# Tuning a minibinder against a Fusobacterium RidA family protein

The target was a RidA family protein from Fusobacterium.

Target sequence: MKKIVYNVPENTRMTFPFSHAAEADGVIYLSGQPSMNLATGEFIDGNFEEQFEQCFKNLEAVLKAAELDNSNVIKCTVFLTDMRDFPLMNELYKKKFKNPYPARSCFSVTGLPMGAKVEIEMIAKR

Starting binder sequence: GKKYKSIDEFYEALEKVAENPDLEFYVYVIVMQLENGRPPEKILKAMRKALKEAEELGDKESAEIVRDLIKSLKEMNQ

Modelled complex:
């Protein structure tokens, strides 16, 4: 099995123990994305909607690096720190896909990096 | 404290802070700001978040490093 990785941006001076995505046999596993803007490095610590939208912008950029888009996504996992955000999450989420929707898990965790309100990971298929 | 004078020294210091897994994401944010040539005020904001976390964790060595990085960056931009 040959592992292909994707990073946005492709190269950085300092490396970390993760890739933004890894692909094997046409399945692409995207790392969870909190609300750090991949284009600037700025952590968006605003309201839930602002953080959610940044998570998706990041994931869409990583999909694009693999020459994919939201239609290739077969699973999303949404990590929240407060389930009271679920109705707003669901309202925003449904706008990101067309039928048929990917499989989904959503649940709350004790905490996310830098106190983020939301983090999202995906699995995609070519 | 230690005065950091070059980008190479900044990265070496940040690598040491990132050895603490609980600080690794904070360092990642700082590094991404540096990589994108962000204004010093934005980099300092990210460094202050890392400092606060290091202090809350009781990681005195990392906190000292980040304090010195903050001071050095401020001095370079006077």
């Amino acid at each position: 099995m040959k592992k292909i990785v994707y990073n946005v941006p492709e190269n950085t001076r300092m490396t970390f123990p993760f890739s933004h995505a890894a692909e094997a046999d046409g399945v692409i596993y995207l790392s969870g994305q909190p609300s750090m803007n991949l284009a600037t490095g700025e952590f968006i610590d605003g309201n839930f909607e602002e953080q959610f939208e940044q998570c998706f912008k990041n994931l869409e950029a990583v999909l694009k690096a693999a020459e994919l888009d939201n239609s290739n996504v077969i699973k999303c996992t949404v990590f929240l720190t407060d389930m009271r955000d679920f109705p707003l999450m669901n309202e925003l989420y449904k706008k990101k896909f067309k039928n048929p929707y990917p499989a989904r898990s959503c649940f709350s965790v004790t905490g996310l990096p830098m106190g983020a309100k939301v983090e999202i990971e995906m699995i995609a298929k070519r | 404290g230690k005065k950091y004078k070059s980008i190479d020294e900044f990265y070496e210091a940040l690598e040491k802070v990132a050895e603490n897994p609980d600080l690794e994401f904070y360092v990642y944010v700082i590094v991404m700001q540096l990589e994108n040539g962000r204004p010093p005020e934005k980099i300092l904001k990210a460094m202050r978040k890392a400092l606060k976390e290091a202090e809350e964790l009781g990681d005195k060595e990392s906190a000292e490093i980040v304090r010195d990085l903050i001071k050095s960056l401020k001095e370079m931009n006077q």

All structures and outcomes here were computed rather than measured, and may not reflect real binding.

## The aromatic residues of the binder

The first variant carried Phe25Met and was predicted to be a worse binder than its parent, the starting design. Phe25, on the binder's second helix, had rested against the target's Pro34, Phe43, Pro113 and Met114. Methionine kept only Met114 and added Met36, while binder residues 11 and 15 lost contact with the target's Met14. In this background, the flexible chain probably covered less nonpolar surface than the ring had.

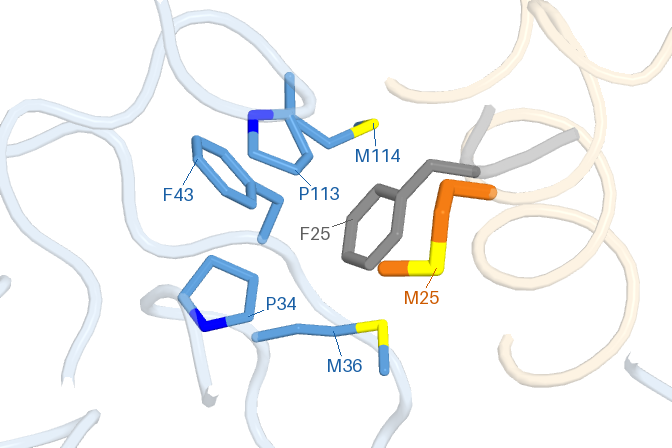
Phe25Met near the target's Pro34, Met36, Phe43, Pro113 and Met114, with the old side chain gray, the new one orange and target residues blue. Throughout, dashed lines are the polar contacts of just the one model drawn; only those that persist from model to model count as bonds in the text.

Introduced together, Tyr11Phe/Tyr26Thr/Tyr28His severely compromised predicted affinity. In the parent, Tyr11 on the first helix had touched the target's Arg13 and Met14, and Tyr26 its Met114. Tyr28 had lain against the target's Phe16, Phe18 and Met36 and hydrogen-bonded to His20. The variant could not be placed reliably on the target, so there were no new contacts to compare, and no single swap could be blamed.

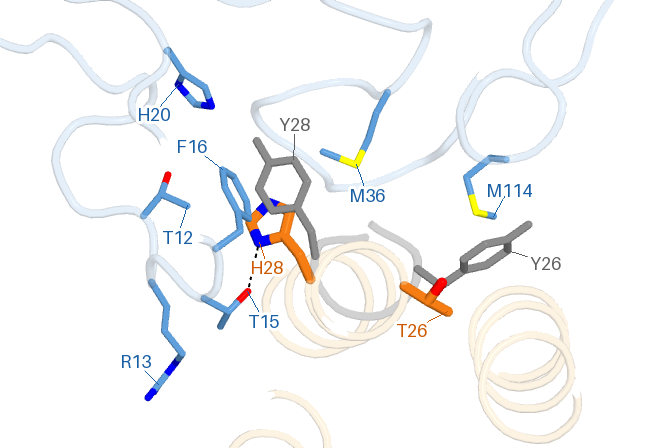
Tyr28His and Tyr26Thr with the target's Phe16, His20, Met36 and Met114.

## Charged side chains on the second and third helices

Next came Lys49Arg, and modelled binding held. On the third helix, both side chains formed a salt bridge with the target's Asp45 and leaned on Met114. Either long, positive residue apparently served, and the parent stayed unchanged.

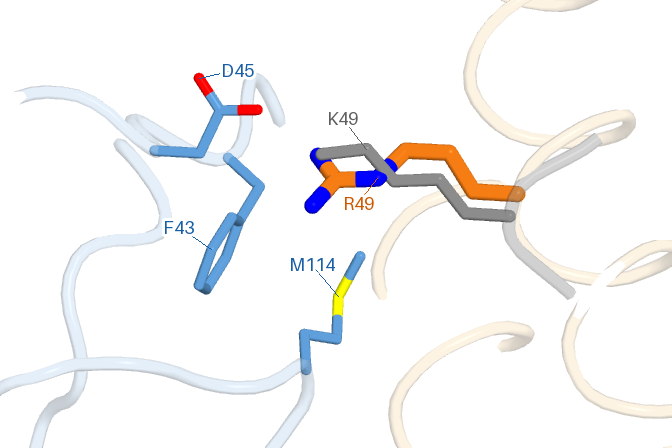
Lys49Arg beside the target's Phe43, Asp45 and Met114.

Set against the parent, Glu35Arg was inferior in predicted binding. Glu35, late in the second helix, had touched the target's Thr12 and hydrogen-bonded to the backbone of Arg13. Arginine kept Thr12 and reached Pro9 but lost that bond. A carboxylate can accept a hydrogen bond from a backbone NH, whereas arginine's side chain is a donor, which may explain the loss.

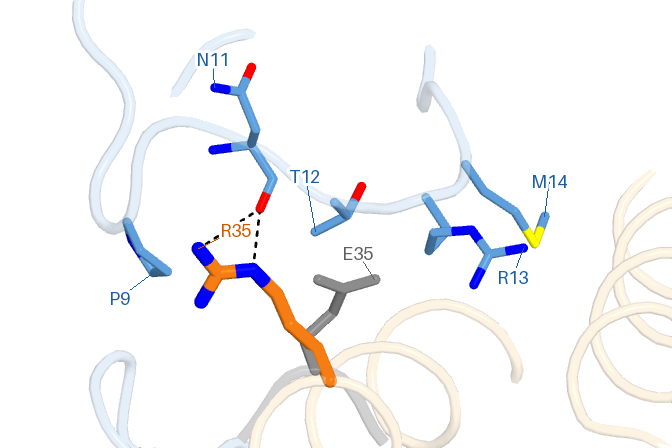
Glu35Arg beside the target's Pro9, Thr12 and Arg13.

## The central helix and the target's loops

The binder with Tyr11Phe/Phe25Met/Met32Arg was predicted to be stronger and became the new parent. Met32 had made only nonpolar contacts, with the target's Pro9 and Met36. Arg32 lay along the target's Pro9, Thr12 and Gly41 and hydrogen-bonded to the backbone of Leu38 and Ala39. Phe11 kept contact with the target's Arg13 but not Met14, and Met25 touched its Phe16, Met36 and Met114.

Arginine suits such a loop because its stem can pack while its tip donates to several carbonyls. That made it a plausible source of the gain, particularly as Phe25Met alone had been unfavorable, but the swaps arrived together and the credit could not be divided.

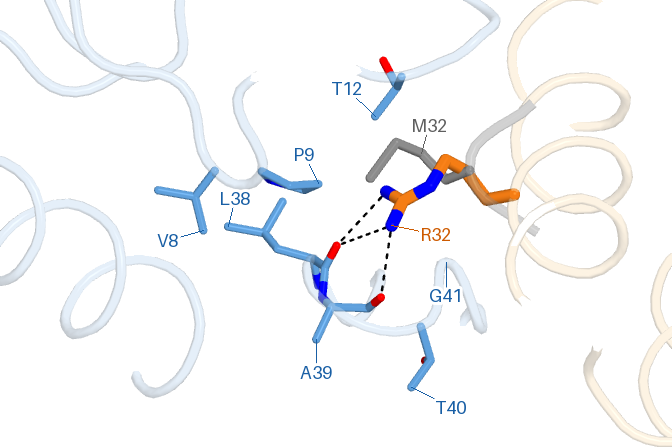
Met32Arg among the target's Pro9, Thr12, Leu38, Ala39 and Gly41.

Phe11Leu/Tyr28His/Val29Ile gave what was expected to be a far worse binder. The parent's Phe11 had touched the target's Arg13, Tyr28 its Met14, Phe16 and Met36, and Val29 its Met36 and Met114. Again the model found no dependable binding arrangement. Both variants with this problem shared Tyr28His, hinting that a smaller, more polar ring suited that greasy patch poorly, although the swap was never tested alone.

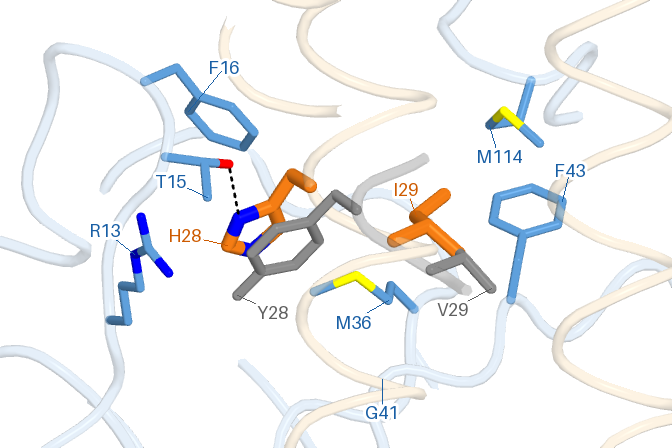
Tyr28His and Val29Ile near the target's Phe16, Met36, Phe43 and Met114.

With Tyr28Arg/Gln33Phe/Asn36Leu introduced, computed affinity fell sharply. Arg28 kept the target's Phe16 and Met36 and traded Met14 for Phe18, placing a charge among nonpolar groups. Phe33 added the target's Gly41 to the Glu42 contact that glutamine had made. Leu36 touched the target's Thr40 but could not reproduce asparagine's hydrogen bonds to the backbone of Ala39 and Thr40. Both the misplaced charge and the missing bonds could have contributed.

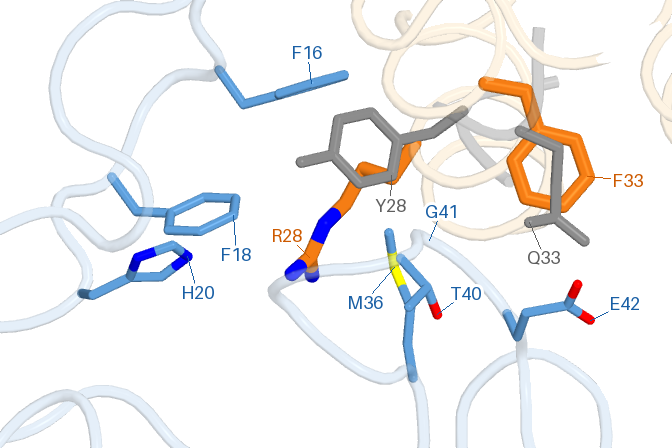
Tyr28Arg and Gln33Phe with the target's Phe16, Phe18, Met36, Gly41 and Glu42.

## Around the target's Thr40 and Glu42

For Arg38Met, predicted binding worsened. Arg38, in the loop after the binder's second helix, had lain on the target's Thr40 and formed a salt bridge with Glu42. Methionine preserved the packing but had no charge to offer, so the missing bridge was the likely cost in this parent.

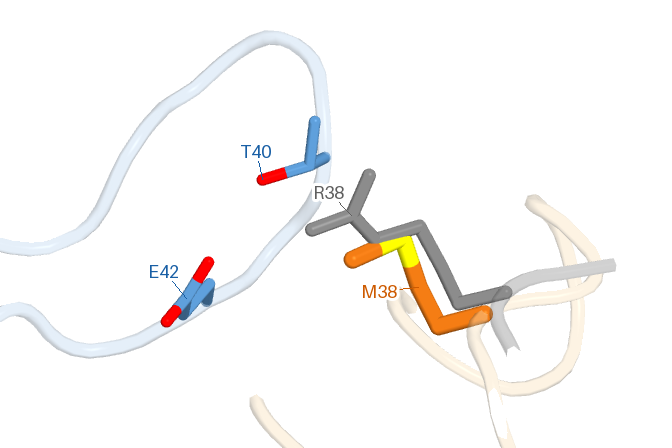
Arg38Met next to the target's Thr40 and Glu42.

Compared with the parent, Gln33Phe on its own was computed to bind less well. Both side chains rested against the target's Glu42, but in the variant the binder's Asn36 lost both backbone hydrogen bonds and Val29 left the target's Met36. The bulky ring may have disturbed its neighbors' fit against the target's loop.

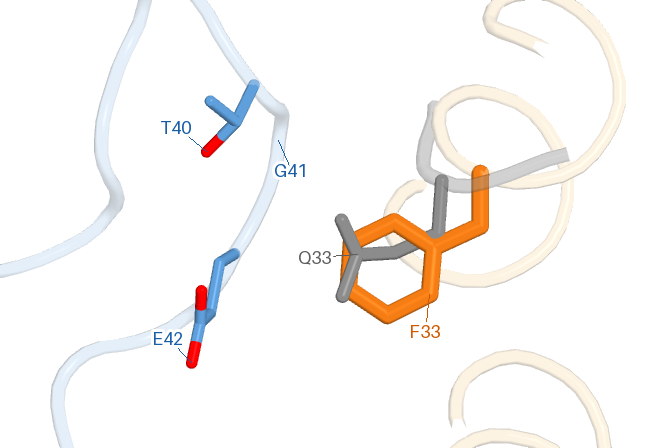
Gln33Phe by the target's Thr40, Gly41 and Glu42.

## The nonpolar face of the central helix

The binder with Val31Leu was a weaker candidate by prediction. Val31 had sat against the target's Arg13 and Met14, while leucine touched only Met14, and the binder's Met25 also lost the target's Phe16. The extra carbon brought less contact, suggesting that valine's compact shape fitted better.

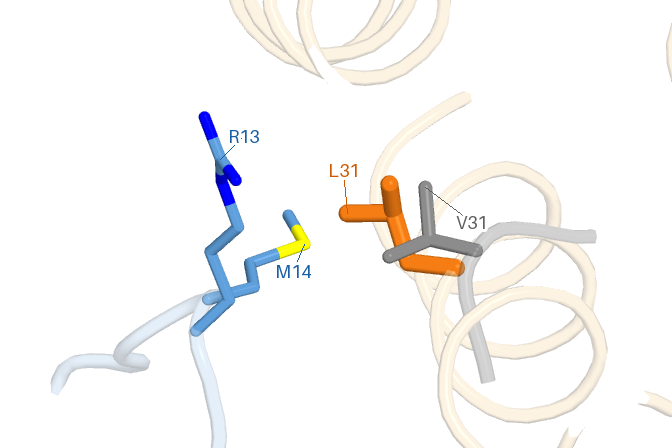
Val31Leu against the target's Arg13 and Met14.

Met25Tyr was also expected to be a worse binder. Tyrosine kept the target's Met114 and exchanged Phe16 and Met36 for Pro34 and Pro113, recovering several contacts of the original phenylalanine. Elsewhere, the binder's Asp8 regained a salt bridge with the target's Arg13, but Tyr28, Val31 and Arg32 each lost a contact. The best residue at 25 seemed to depend on its surroundings: a ring had been favored in the starting design, whereas this one may have shifted the helix away from its newer fit.

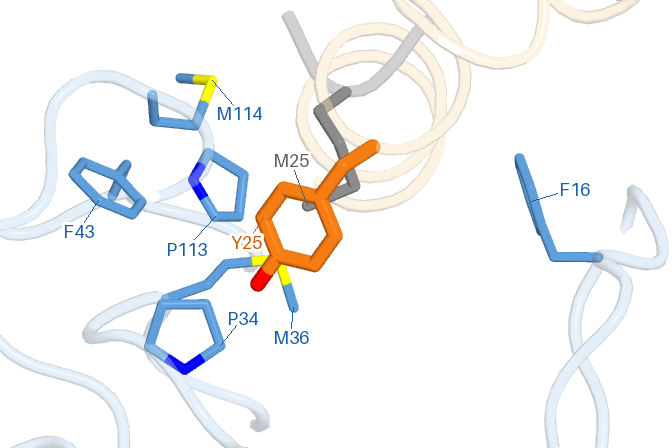
Met25Tyr among the target's Phe16, Pro34, Met36, Pro113 and Met114.

## Along the target's loop from Leu38 to Glu42

Introducing Arg38Ile greatly reduced modelled affinity. Like methionine, isoleucine kept the target's Thr40 and gave up the salt bridge to Glu42. This time, binder residue Asn36 also lost its bond to Thr40, and Met25 and Lys49 lost the target's Phe16 and Phe43, respectively. Branching close to the backbone may have made isoleucine harder to accommodate in the binder's loop.

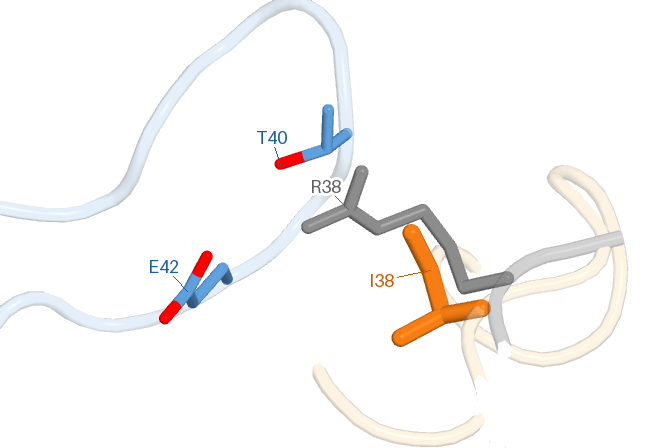
Arg38Ile next to the target's Thr40 and Glu42.

With Gln33Ser, binding was predicted to worsen. Glutamine had reached the target's Glu42, but serine only grazed Thr40, and the binder's Lys42 stopped packing against Glu42 too. Taken with the phenylalanine result, this suggested that position 33 needed reach without much bulk.

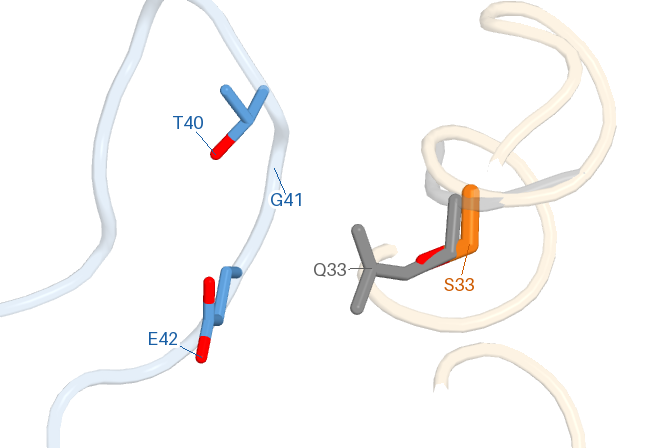
Gln33Ser by the target's Thr40, Gly41 and Glu42.

Against the parent, Val29Ser was superior in predicted binding and was carried forward. Valine had touched the target's Met36 and Met114. Serine gave up Met114, kept Met36 and formed a hydrogen bond to the backbone of Gly41. Glycine leaves its backbone accessible, and a small hydroxyl that paired with it was apparently worth more than the lost nonpolar contact.

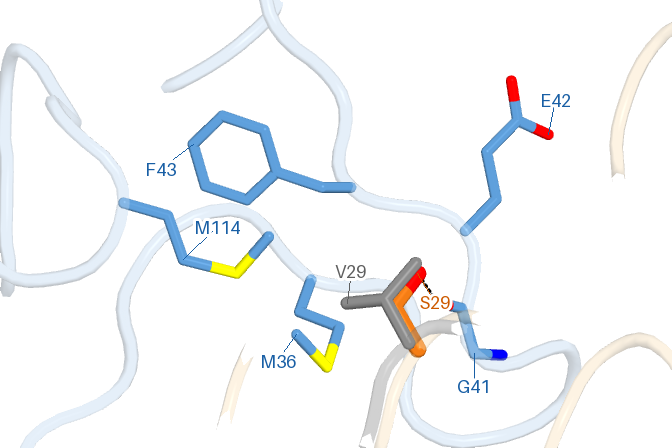
Val29Ser near the target's Met36, Gly41 and Met114.

The binder with Arg32Pro was predicted to be far weaker than this new parent. Proline touched only the target's Gly41, abandoning Pro9, Thr12 and the backbone hydrogen bonds to Leu38 and Ala39. Proline also lacks the NH needed for regular helical bonding, so the decline could have reflected a strained helix as well as the missing arginine.

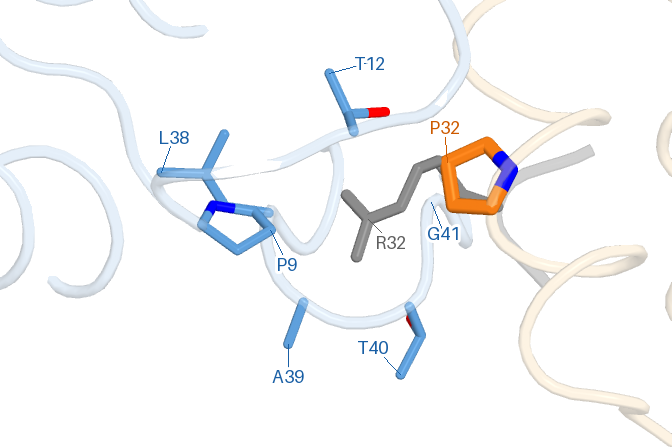
Arg32Pro among the target's Pro9, Thr12, Leu38, Ala39 and Gly41.

## The rim of the interface

Glu24Gln/Arg38Met/Lys49Arg was expected to be a roughly neutral change, and the parent was retained. Gln24 added the target's Met14 to the existing Phe16 contact, while Met38 again lost the bridge to Glu42. Arg49 gained a salt bridge with the target's Asp45 and kept lysine's Phe43 contact and bond to the Met114 backbone, though it no longer packed against Met114. These gains may have offset the loss at 38, or that bridge may have mattered less in this parent.

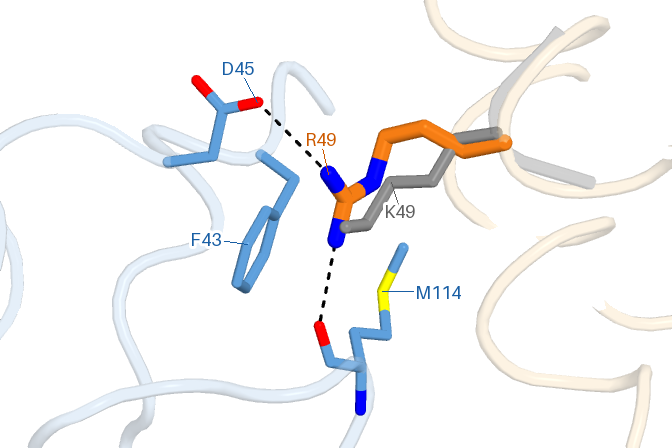
Lys49Arg beside the target's Phe43, Asp45 and Met114.

## What this target wants from a binder

The best design carried Tyr11Phe/Phe25Met/Val29Ser/Met32Arg. It had a confidently modelled interface and was predicted to bind far better than the starting design.

Final binder sequence: GKKYKSIDEFFEALEKVAENPDLEMYVYSIVRQLENGRPPEKILKAMRKALKEAEELGDKESAEIVRDLIKSLKEMNQ

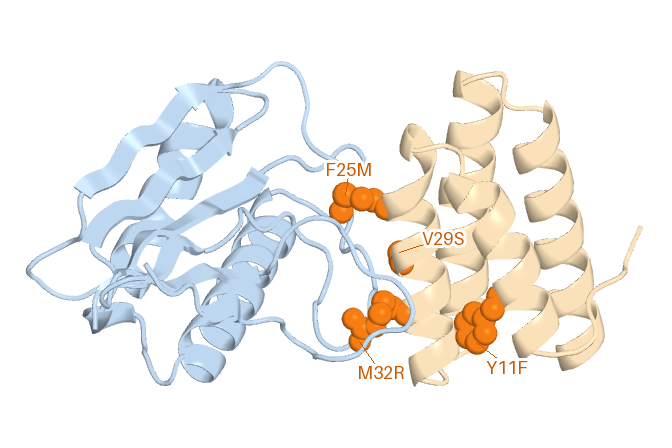
The whole final complex, with the target pale blue, the binder pale orange and the side chains that differ from the start as orange spheres.

The predictions favored a central helix offering two kinds of chemistry. Toward the target's Met14, Phe16, Met36 and Met114, it needed well-fitted, largely nonpolar groups: Tyr28, a compact Val31 and, once Phe11 and Arg32 were present, a flexible Met25. Toward the target's exposed loop backbone, it needed hydrogen-bonding groups of the proper length: Ser29 for Gly41, Arg32 for Leu38 and Ala39, Asn36 for Ala39 and Thr40, and Glu35 for Arg13. Around the target's Glu42, the predictions preferred a slender Gln33 and a positive Arg38, while lysine or arginine served at binder position 49.

They argued against proline at 32, charge reversal at 35, leucine at 31, a ring or a short side chain at 33, and uncharged replacements at 38, especially isoleucine. Every variant that replaced Tyr28 also fared much worse, though always alongside other swaps, so keeping it was the safer choice.